# Fitting a minibinder to a bacterial phage resistance protein

The target is an abortive infection bacteriophage resistance protein from Pasteurellaceae, possibly a single domain of it: MKPQKIWKSFQEQLDLLDERELVIEDKKNALGYLKKIGYYRLSGYLYSFRQIDEENPKNRLDNFISGSRFEDVKALYLFDKKLRQLALDALERIEIAL

The starting design is a 76-residue minibinder: MIQEEAIEEFFEEFIELLKEFNGTTNPRLSKIIKKRGKEFKVYIVDRFKEEGEEIDEEEIEEFADEFDEVLEEENQ

Backbone model:
Amino acid sequence: MKPQKIWKSFQEQLDLLDERELVIEDKKNALGYLKKIGYYRLSGYLYSFRQIDEENPKNRLDNFISGSRFEDVKALYLFDKKLRQLALDALERIEIAL
Amino acid sequence: MIQEEAIEEFFEEFIELLKEFNGTTNPRLSKIIKKRGKEFKVYIVDRFKEEGEEIDEEEIEEFADEFDEVLEEENQ
């Protein structure tokens, strides 16, 4: 199910990230990445770079931690993807051995 | 043992993946990746114990402890 917010184009999603002060050094490349992965999947990784609400530390603010880069978000996504693939391969080998 | 070999190889590859990303990232990203890795280790250890009927759980924990030791050495 999509979020309750009004849908946004990929360019509008990129503009929002920029407005929230995510450093985007190559906007064309970032746009391509948004199109490839999708905002909702990427948002889980973006969460790690959002500022912590000091009054309610269980929550994150909409703005990003100063100096956070889109490239850092891409690296986290790639790390997680590779790690999940390693785990899947190992679990399949265990299942087959049984 | 095929199951133990799969688990051992997983942890070896996991360590190498962490080294790859820690060697190429800024300190803040490196801290996030290490935290994500520690959380995933807890998850995957439980999965290995559930799926591996013939796997010695103590051996799984030894691999996980070795992983933690490597991770702490990189926090210098």
């Amino acid at each position: 199910m999509k979020p309750q917010k009004i849908w946004k184009s990929f360019q509008e999603q990129l503009d929002l990230l920029d407005e929230r002060e995510l450093v985007i050094e190559d906007k064309k490349n970032a746009l391509g990445y948004l199109k490839k992965i999708g905002y909702y999947r990427l948002s889980g990784y973006l969460y790690s770079f959002r500022q912590i609400d000091e009054e309610n530390p269980k929550n994150r603010l909409d703005n990003f931690i100063s100096g956070s880069r889109f490239e850092d978000v891409k690296a986290l996504y790639l790390f997680d993807k590779k790690l999940r693939q390693l785990a899947l391969d190992a679990l399949e080998r265990i299942e087959i051995a049984l | 043992m095929i199951q133990e070999e799969a688990i051992e190889e997983f942890f070896e590859e996991f360590i190498e993946l962490l080294k790859e990303f820690n060697g190429t990232t800024n300190p803040r990203l490196s801290k996030i990746i290490k935290k994500r890795g520690k959380e995933f280790k807890v998850y995957i250890v439980d999965r290995f114990k559930e799926e591996g009927e013939e796997i010695d759980e103590e051996e799984i924990e030894e691999f996980a402890d070795e992983f933690d030791e490597v991770l702490e050495e990189e926090n210098q």

The site is mostly helical. Target Leu76, Phe79, Leu83, Ala87, Leu91 and Ile94 form a hydrophobic stripe, bordered by charged Asp72, Lys82 and Arg93. The binder lays its first two helices along it.

Every structure and outcome here is computed, and nothing is measured. In each round, a script applies several mutations to the working design, the best one so far.

## Round 1

Problem: Binder Ala6 in helix 1 touches target Arg93, and Ile32 in helix 2 meets target Ser48, Phe49 and Leu76. Binder Gly37 and Gly52 hardly reach the target. Do A6I, I32L, G37A and G52D make predicted binding less effective?

Solution: No, the model finds it more effective, and this becomes the working design. Ile6 spans target Ala90, Arg93 and Ile94, and Asp52 reaches target Leu98, while Leu32 and Ala37 keep their predecessors' partners. Extra packing and a helix steadied by alanine may both contribute.

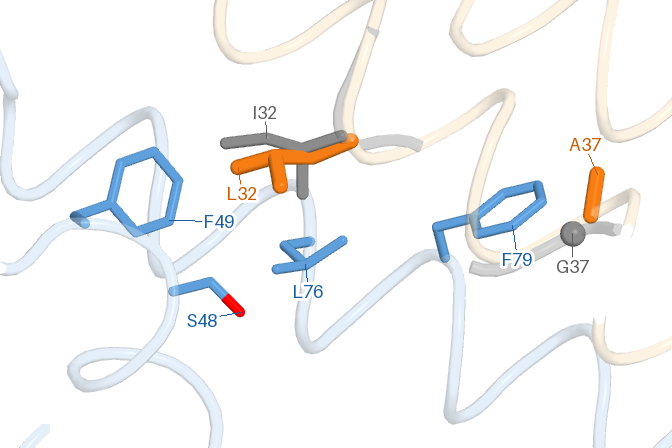
I32L and G37A, with old side chains gray, new ones orange, and target Ser48, Phe49, Leu76 and Phe79 blue. These views use one predicted model apiece and draw its polar contacts as dashes; only those that persist from model to model count as bonds in the text.

## Round 2

Problem: Binder Ile2 grazes target Ala97, Glu9 pairs with target Arg93, Arg28 hydrogen-bonds to the target's Ser48 backbone, and Phe40 covers target Leu83 and Ala87. If we introduce I2L, E9S, R28K and F40V, should we expect improvement?

Solution: No, expect no meaningful change, so the working design stands. The salt bridge, the hydrogen bond and position 40's contact with target Ala87 disappear, while Lys28 reaches target Ile65. Those polar links may be worth little because water competes for them.

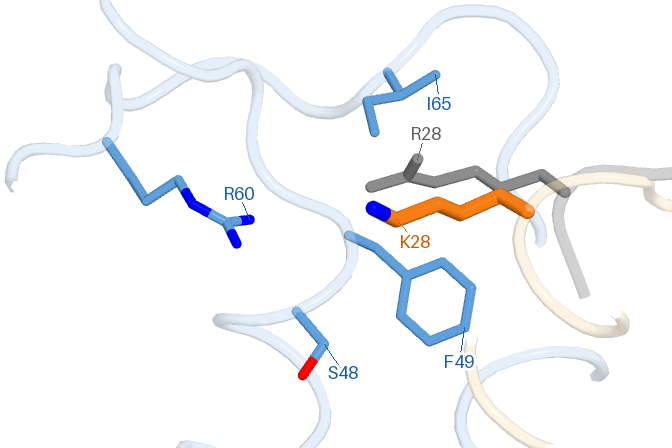
R28K beside target Ser48, Phe49, Arg60 and Ile65.

## Round 3

Problem: Binder Phe14 rests on target Leu83. In helix 2, Leu29 fits against target Asp72, Ala75 and Leu76, Ile33 against target Phe79, and Glu51 against target Leu91 and Ile94. Do F14L, L29Y, I33F and E51L reduce predicted affinity?

Solution: Yes, predicted affinity falls sharply, and the set is dropped. Tyr29 turns toward target Phe49 and Ser68, Phe33 takes over target Ala75 and Leu76, and binder Asn26 loses its hydrogen bond to target Asp72. Two new rings a helical turn apart may crowd this corner.

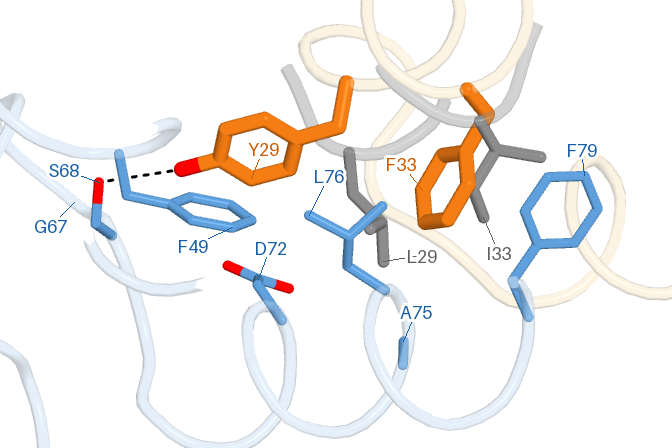
L29Y and I33F with target Phe49, Ser68, Asp72, Ala75, Leu76 and Phe79.

## Round 4

Problem: Binder Glu20 forms a salt bridge with target Lys82, and Leu29 sits against target Ala75. Loop residues Ile2 and Asp52 lie by target Ala97 and Leu98, respectively. Do I2M, E20K, L29F and D52E render the modelled binder less effective?

Solution: Yes, it is predicted to be less effective, so none is kept. Phe29 retains leucine's partners, but Lys20 now puts a positive charge beside target Lys82. Repulsion is a plausible cause, though bulk at 29 could also matter.

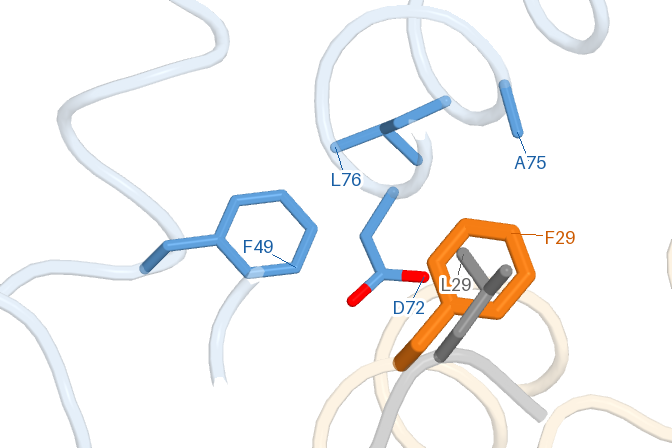
L29F near target Phe49, Asp72, Ala75 and Leu76.

## Round 5

Problem: Binder Arg36 in helix 2 touches target Phe79 and pairs with target Asp80, close to the target's positive Arg84. Binder Phe14 meets target Leu83, Glu51 sits near target Glu95, and Ile55 has no lasting contact. Should we expect F14T, R36T, E51M and I55V to improve the binder?

Solution: No, the prediction is about level, and the working design stays. Thr36 lies against target Phe79 and Asp80, Met51 meets target Ile94, and Thr14 makes only glancing contact. Relief from like charges may offset the lost salt bridge and packing.

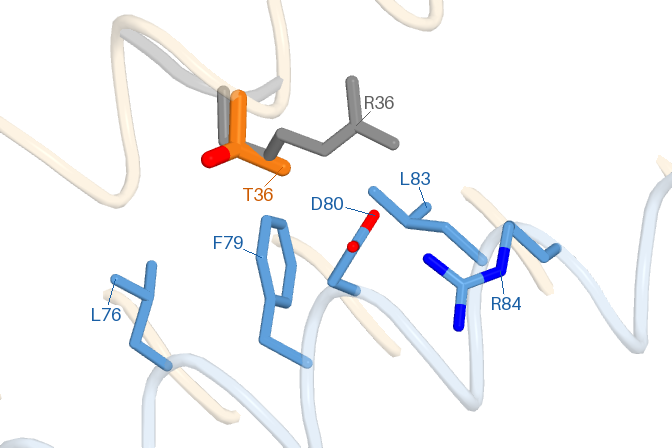
R36T among target Phe79, Asp80 and Arg84.

## Round 6

Problem: In helix 1, binder Phe10 covers target Leu86, Ala87 and Ala90, and Phe21 covers target Ala75, Leu78 and Phe79. Binder Arg28 and Arg47 touch target Phe49 and Leu91, respectively. Do F10W, F21Y, R28P and R47Q lower the computed affinity?

Solution: Yes, computed affinity declines, and they are discarded. Trp10 and Tyr21 add hydrogen bonds to the target backbone, yet binder Ile6 and Ile7 both lose target Ile94. The larger, more polar rings may disturb the hydrophobic fit.

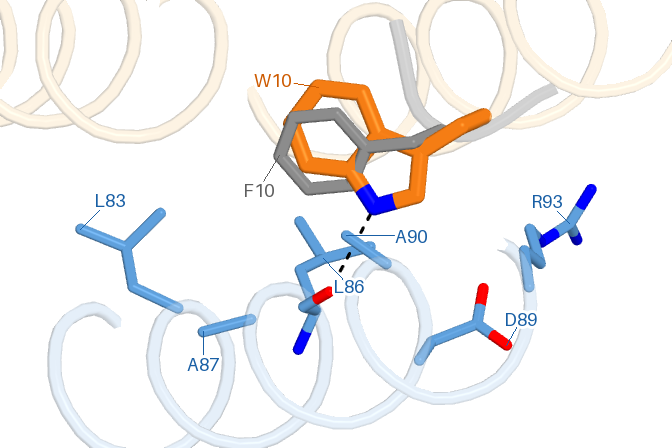
F10W with target Leu86, Ala87, Asp89, Ala90 and Arg93.

## Round 7

Problem: In helix 2, binder Arg28, Arg36 and Glu51 each sit near a like charge: target Arg60, Arg84 and Glu95, respectively. Binder Arg47 leans on target Leu91. Do R28L, R36T, R47E and E51M make predicted binding less effective?

Solution: No, it is predicted to be more effective, and all four join the working design. Leu28 contacts target Phe49 and Ile65, Thr36 keeps target Phe79, and Met51 spans target Leu91, Ile94 and Glu95. Glu47 only brushes the target. Replacing repelling charges with neutral packing probably helps, though no single mutation can claim the gain.

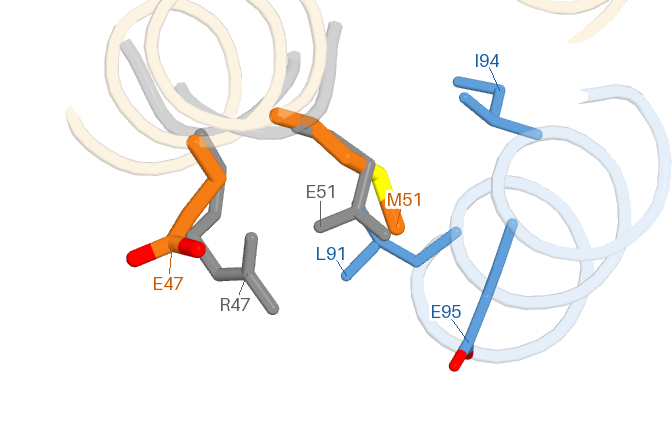
E51M and R47E beside target Leu91, Ile94 and Glu95.

## Round 8

Problem: Binder Phe21 now touches target Ala75, Leu78, Phe79 and Lys82, and Phe40 touches target Leu83, Arg84 and Ala87. Binder Ile7 meets target Ile94, and Asp52 meets target Leu98. With I7L, F21L, F40V and D52V, should we expect a better binder?

Solution: No, expect a steep decline, so the working design stands. Leu21 retains only target Phe79, Val40 only target Leu83, and Leu7 loses steady contact. Since F40V is tolerated in round 2, thinner packing at 21 and 7 is the likelier cause.

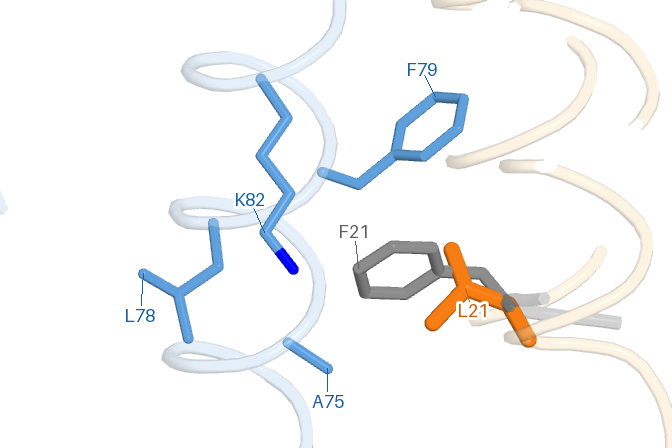
F21L against target Ala75, Leu78, Phe79 and Lys82.

## Round 9

Problem: Binder Phe14 contacts target Leu83, and Leu32 contacts target Ser48, Phe49 and Leu76. Further along helix 2, Ile44 and Phe48 together cover target Ala87, Ala90, Leu91 and Ile94. Do F14T, L32W, I44L and F48L reduce modelled affinity?

Solution: Yes, the modelled loss is large, and nothing carries forward. Trp32 adds a hydrogen bond to the target's Ser48 backbone, but Leu44 loses steady contact and Leu48 scarcely reaches. A bulky ring at one end and altered branching at 44 may unseat the helix.

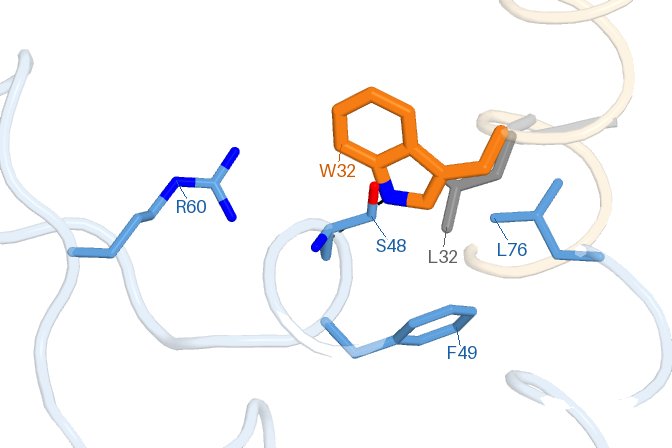
L32W near target Ser48, Phe49, Arg60 and Leu76.

## Round 10

Problem: In helix 1, binder Glu13 touches target Leu86, and Leu17 nestles among target Phe79, Lys82, Leu83 and Leu86. Binder Leu28 meets target Phe49, and Met51 reaches target Glu95. Do E13T, L17Y, L28A and M51R make the binder less effective in the model?

Solution: No, it is predicted to be about equally effective, and the working design stays. Tyr17 loses target Leu83 and Ala28 loses target Phe49, while Arg51 forms a salt bridge with target Glu95. Gains and losses may cancel.

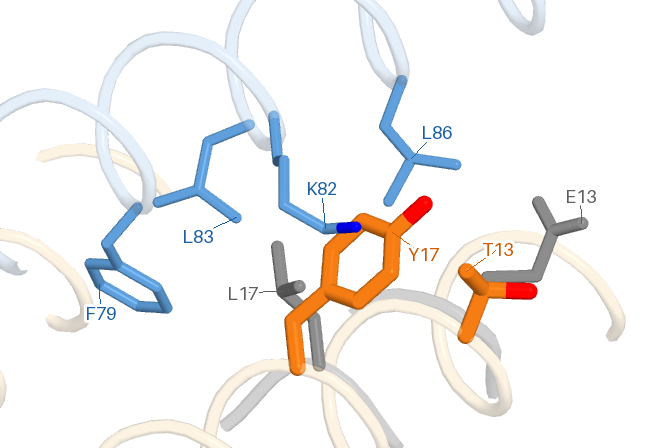
L17Y and E13T with target Phe79, Lys82, Leu83 and Leu86.

## Round 11

Problem: In the loop between the binder's helices, Gly23 makes no regular contact, while Asn26 hydrogen-bonds to target Asp72. Binder Ile33 meets target Leu76 and Phe79, and Phe40 covers target Leu83, Arg84 and Ala87. Should we expect improvement from G23A, N26P, I33L and F40T?

Solution: No, expect a decline, and the set is left behind. Leu33 keeps the same partners, but Pro26 cannot donate the hydrogen bond, and Thr40 holds only target Leu83. The lost loop anchor and a polar group on the stripe are both plausible costs.

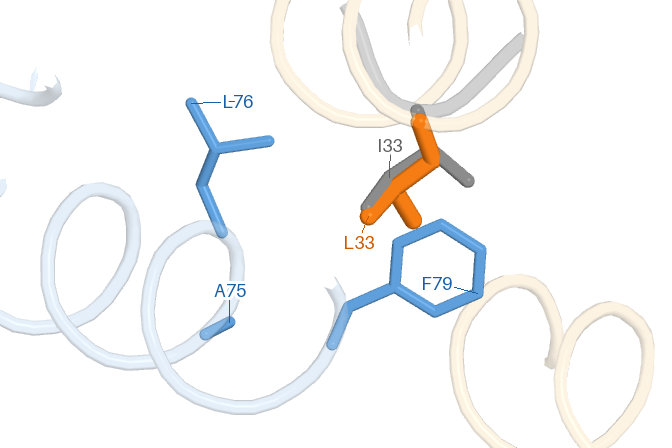
I33L beside target Ala75, Leu76 and Phe79.

## Round 12

Problem: Binder Phe10 and Leu17 both touch target Leu86, Glu47 skims target Leu91, and Met51 spans target Leu91, Ile94 and Glu95. Do F10Y, L17I, E47N and M51F weaken predicted affinity?

Solution: Yes, predicted affinity drops greatly, so they are rejected. Tyr10 keeps its partners, Ile17 loses target Leu86, and binder Gln3 and Ile7 slip off target Ile94. These modest shifts do not readily explain so large a fall.

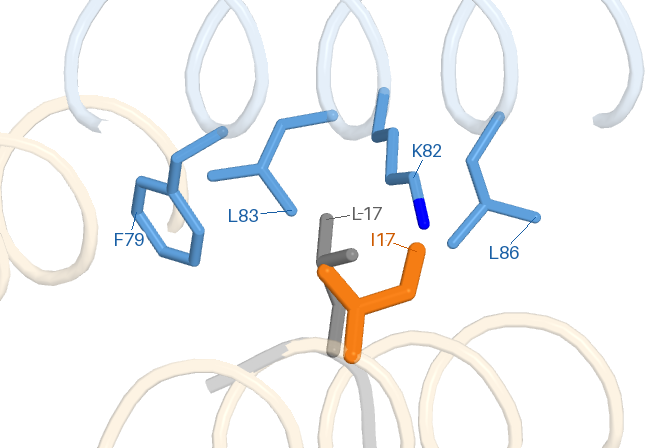
L17I among target Phe79, Lys82, Leu83 and Leu86.

## Round 13

Problem: Binder Ile2 grazes target Ala97, Gln3 meets target Ile94 and Leu98, Phe14 touches target Leu83, and Phe48 covers target Ala90, Leu91 and Ile94. Do I2P, Q3S, F14T and F48A render computed binding less effective?

Solution: No, computed binding improves, giving a new working design. Ser3 keeps target Ile94 and Thr14 keeps target Leu83. Ala48 makes little contact, but binder Tyr43 and Glu47 settle onto target Leu91. Removing a ring may let helix 2 reseat, and proline and serine suit the start of a helix, although neither effect is isolated.

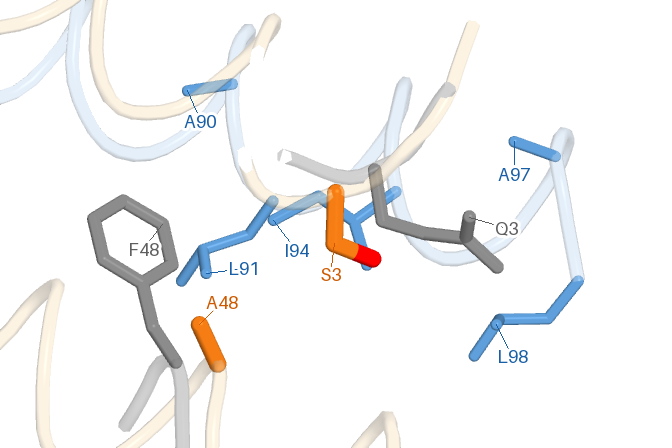
Q3S and F48A with target Ala90, Leu91, Ile94 and Leu98.

## Round 14

Problem: Binder Glu20 pairs with target Lys82, Phe21 and Leu29 flank target Ala75, and Ile44 touches target Ala87 and Leu91. If we introduce E20A, F21M, L29P and I44L, should we expect a gain?

Solution: No, expect weaker binding, so the working design holds. Ala20 gives up the salt bridge, Met21 loses target Leu78, Pro29 leaves target Ala75 and Leu76, and Leu44 shifts off target Ala87. Reduced packing probably contributes, and proline may also distort helix 2.

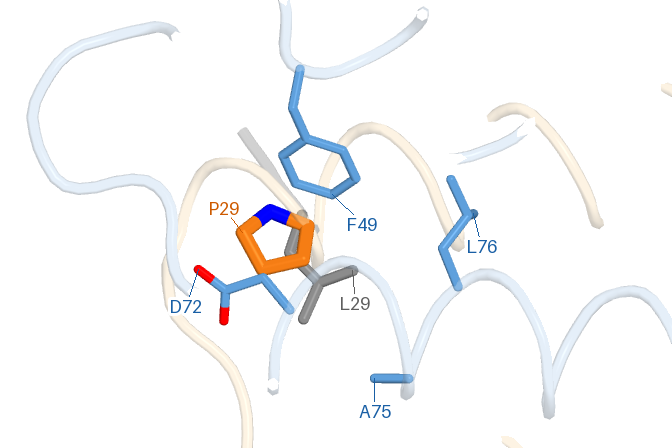
L29P near target Phe49, Asp72, Ala75 and Leu76.

## Round 15

Problem: Binder Phe21 and Ile33 both press on target Phe79, while Glu9 pairs with target Arg93 and Glu47 touches target Leu91. Do E9L, F21I, I33E and E47R reduce the expected affinity?

Solution: Yes, expected affinity falls heavily, and none is retained. The model finds no reliable placement for the binder, so new contacts are unknown. Burying a charge beside target Phe79 while removing a neighboring ring is a plausible cause.

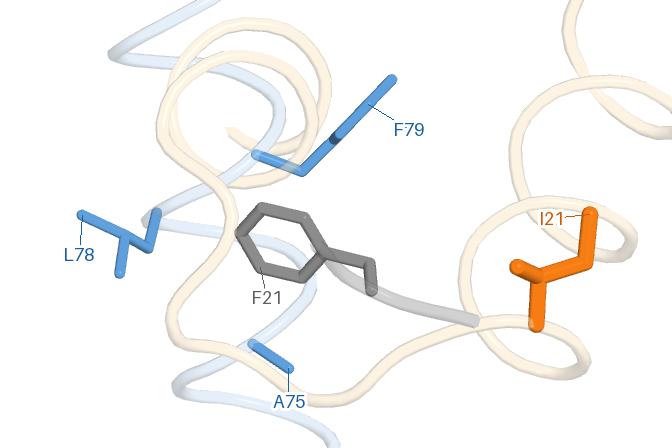
F21I, with the variant laid onto the earlier design's pose, beside target Ala75, Leu78 and Phe79.

## Round 16

Problem: Binder Ile6 and Glu9 contact target Arg93, Phe40 lies against target Leu83, Arg84 and Ala87, and Ile44 meets target Ala87 and Leu91. Do I6L, E9R, F40R and I44P make predicted binding less effective?

Solution: Yes, it is predicted to be far less effective, and the set is dropped. The complex is too uncertain to assign contacts. Arg9 and Arg40 may repel the target's arginines, while Pro44 probably disrupts helix 2.

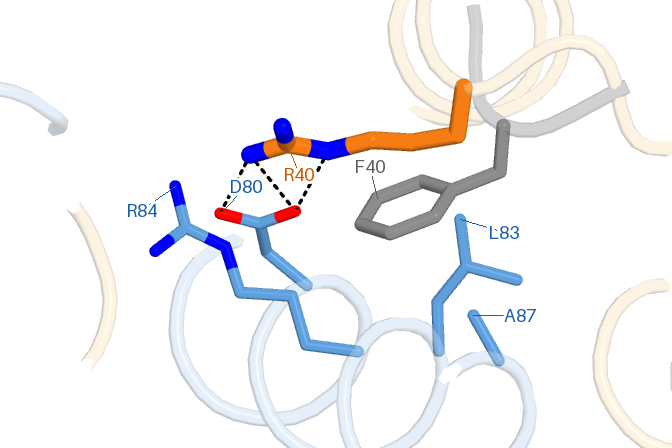
F40R with target Asp80, Leu83, Arg84 and Ala87.

## What this target wants

The best design comes from round 13 and carries the mutations of rounds 1, 7 and 13. It is predicted to bind far better than the start, with a confidently modelled interface.

Its sequence is: MPSEEIIEEFFEETIELLKEFNGTTNPLLSKLIKKTAKEFKVYIVDEAKEMDEEIDEEEIEEFADEFDEVLEEENQ

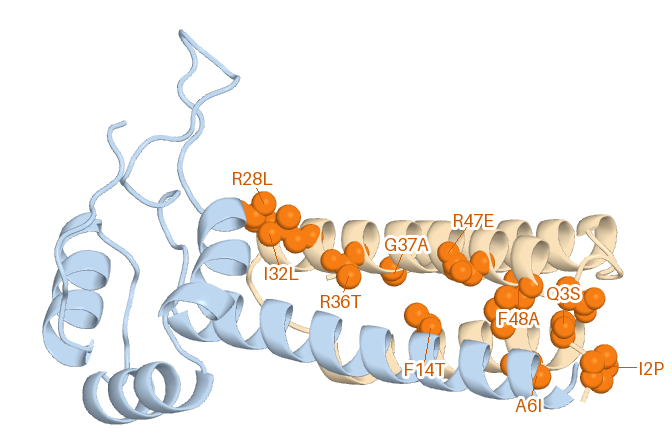
The final complex, with the target pale blue, the binder pale orange and side chains that differ from the start as orange spheres.

The predictions favor two intact helices covering the target's hydrophobic stripe. Helix 1 supplies Ile6 and Ile7 against target Ile94, Phe10 over target Ala87 and Ala90, and Leu17 and Phe21 around target Phe79. Helix 2 supplies medium-sized aliphatic residues at 29, 32, 33 and 44, plus Phe40. Every set that alters binder 10, 21, 29, 33 or 44 fares worse, although grouped mutations blur individual blame. Positions 14 and 48 can do without rings.

At the edges, the predictions favor neutral binder Leu28, Thr36 and Met51, with Asn26 facing target Asp72 and Glu20 facing target Lys82. They argue against like charges across the interface, charged groups on the stripe, bulky rings at 29, 32 or 33, and proline within helix 2.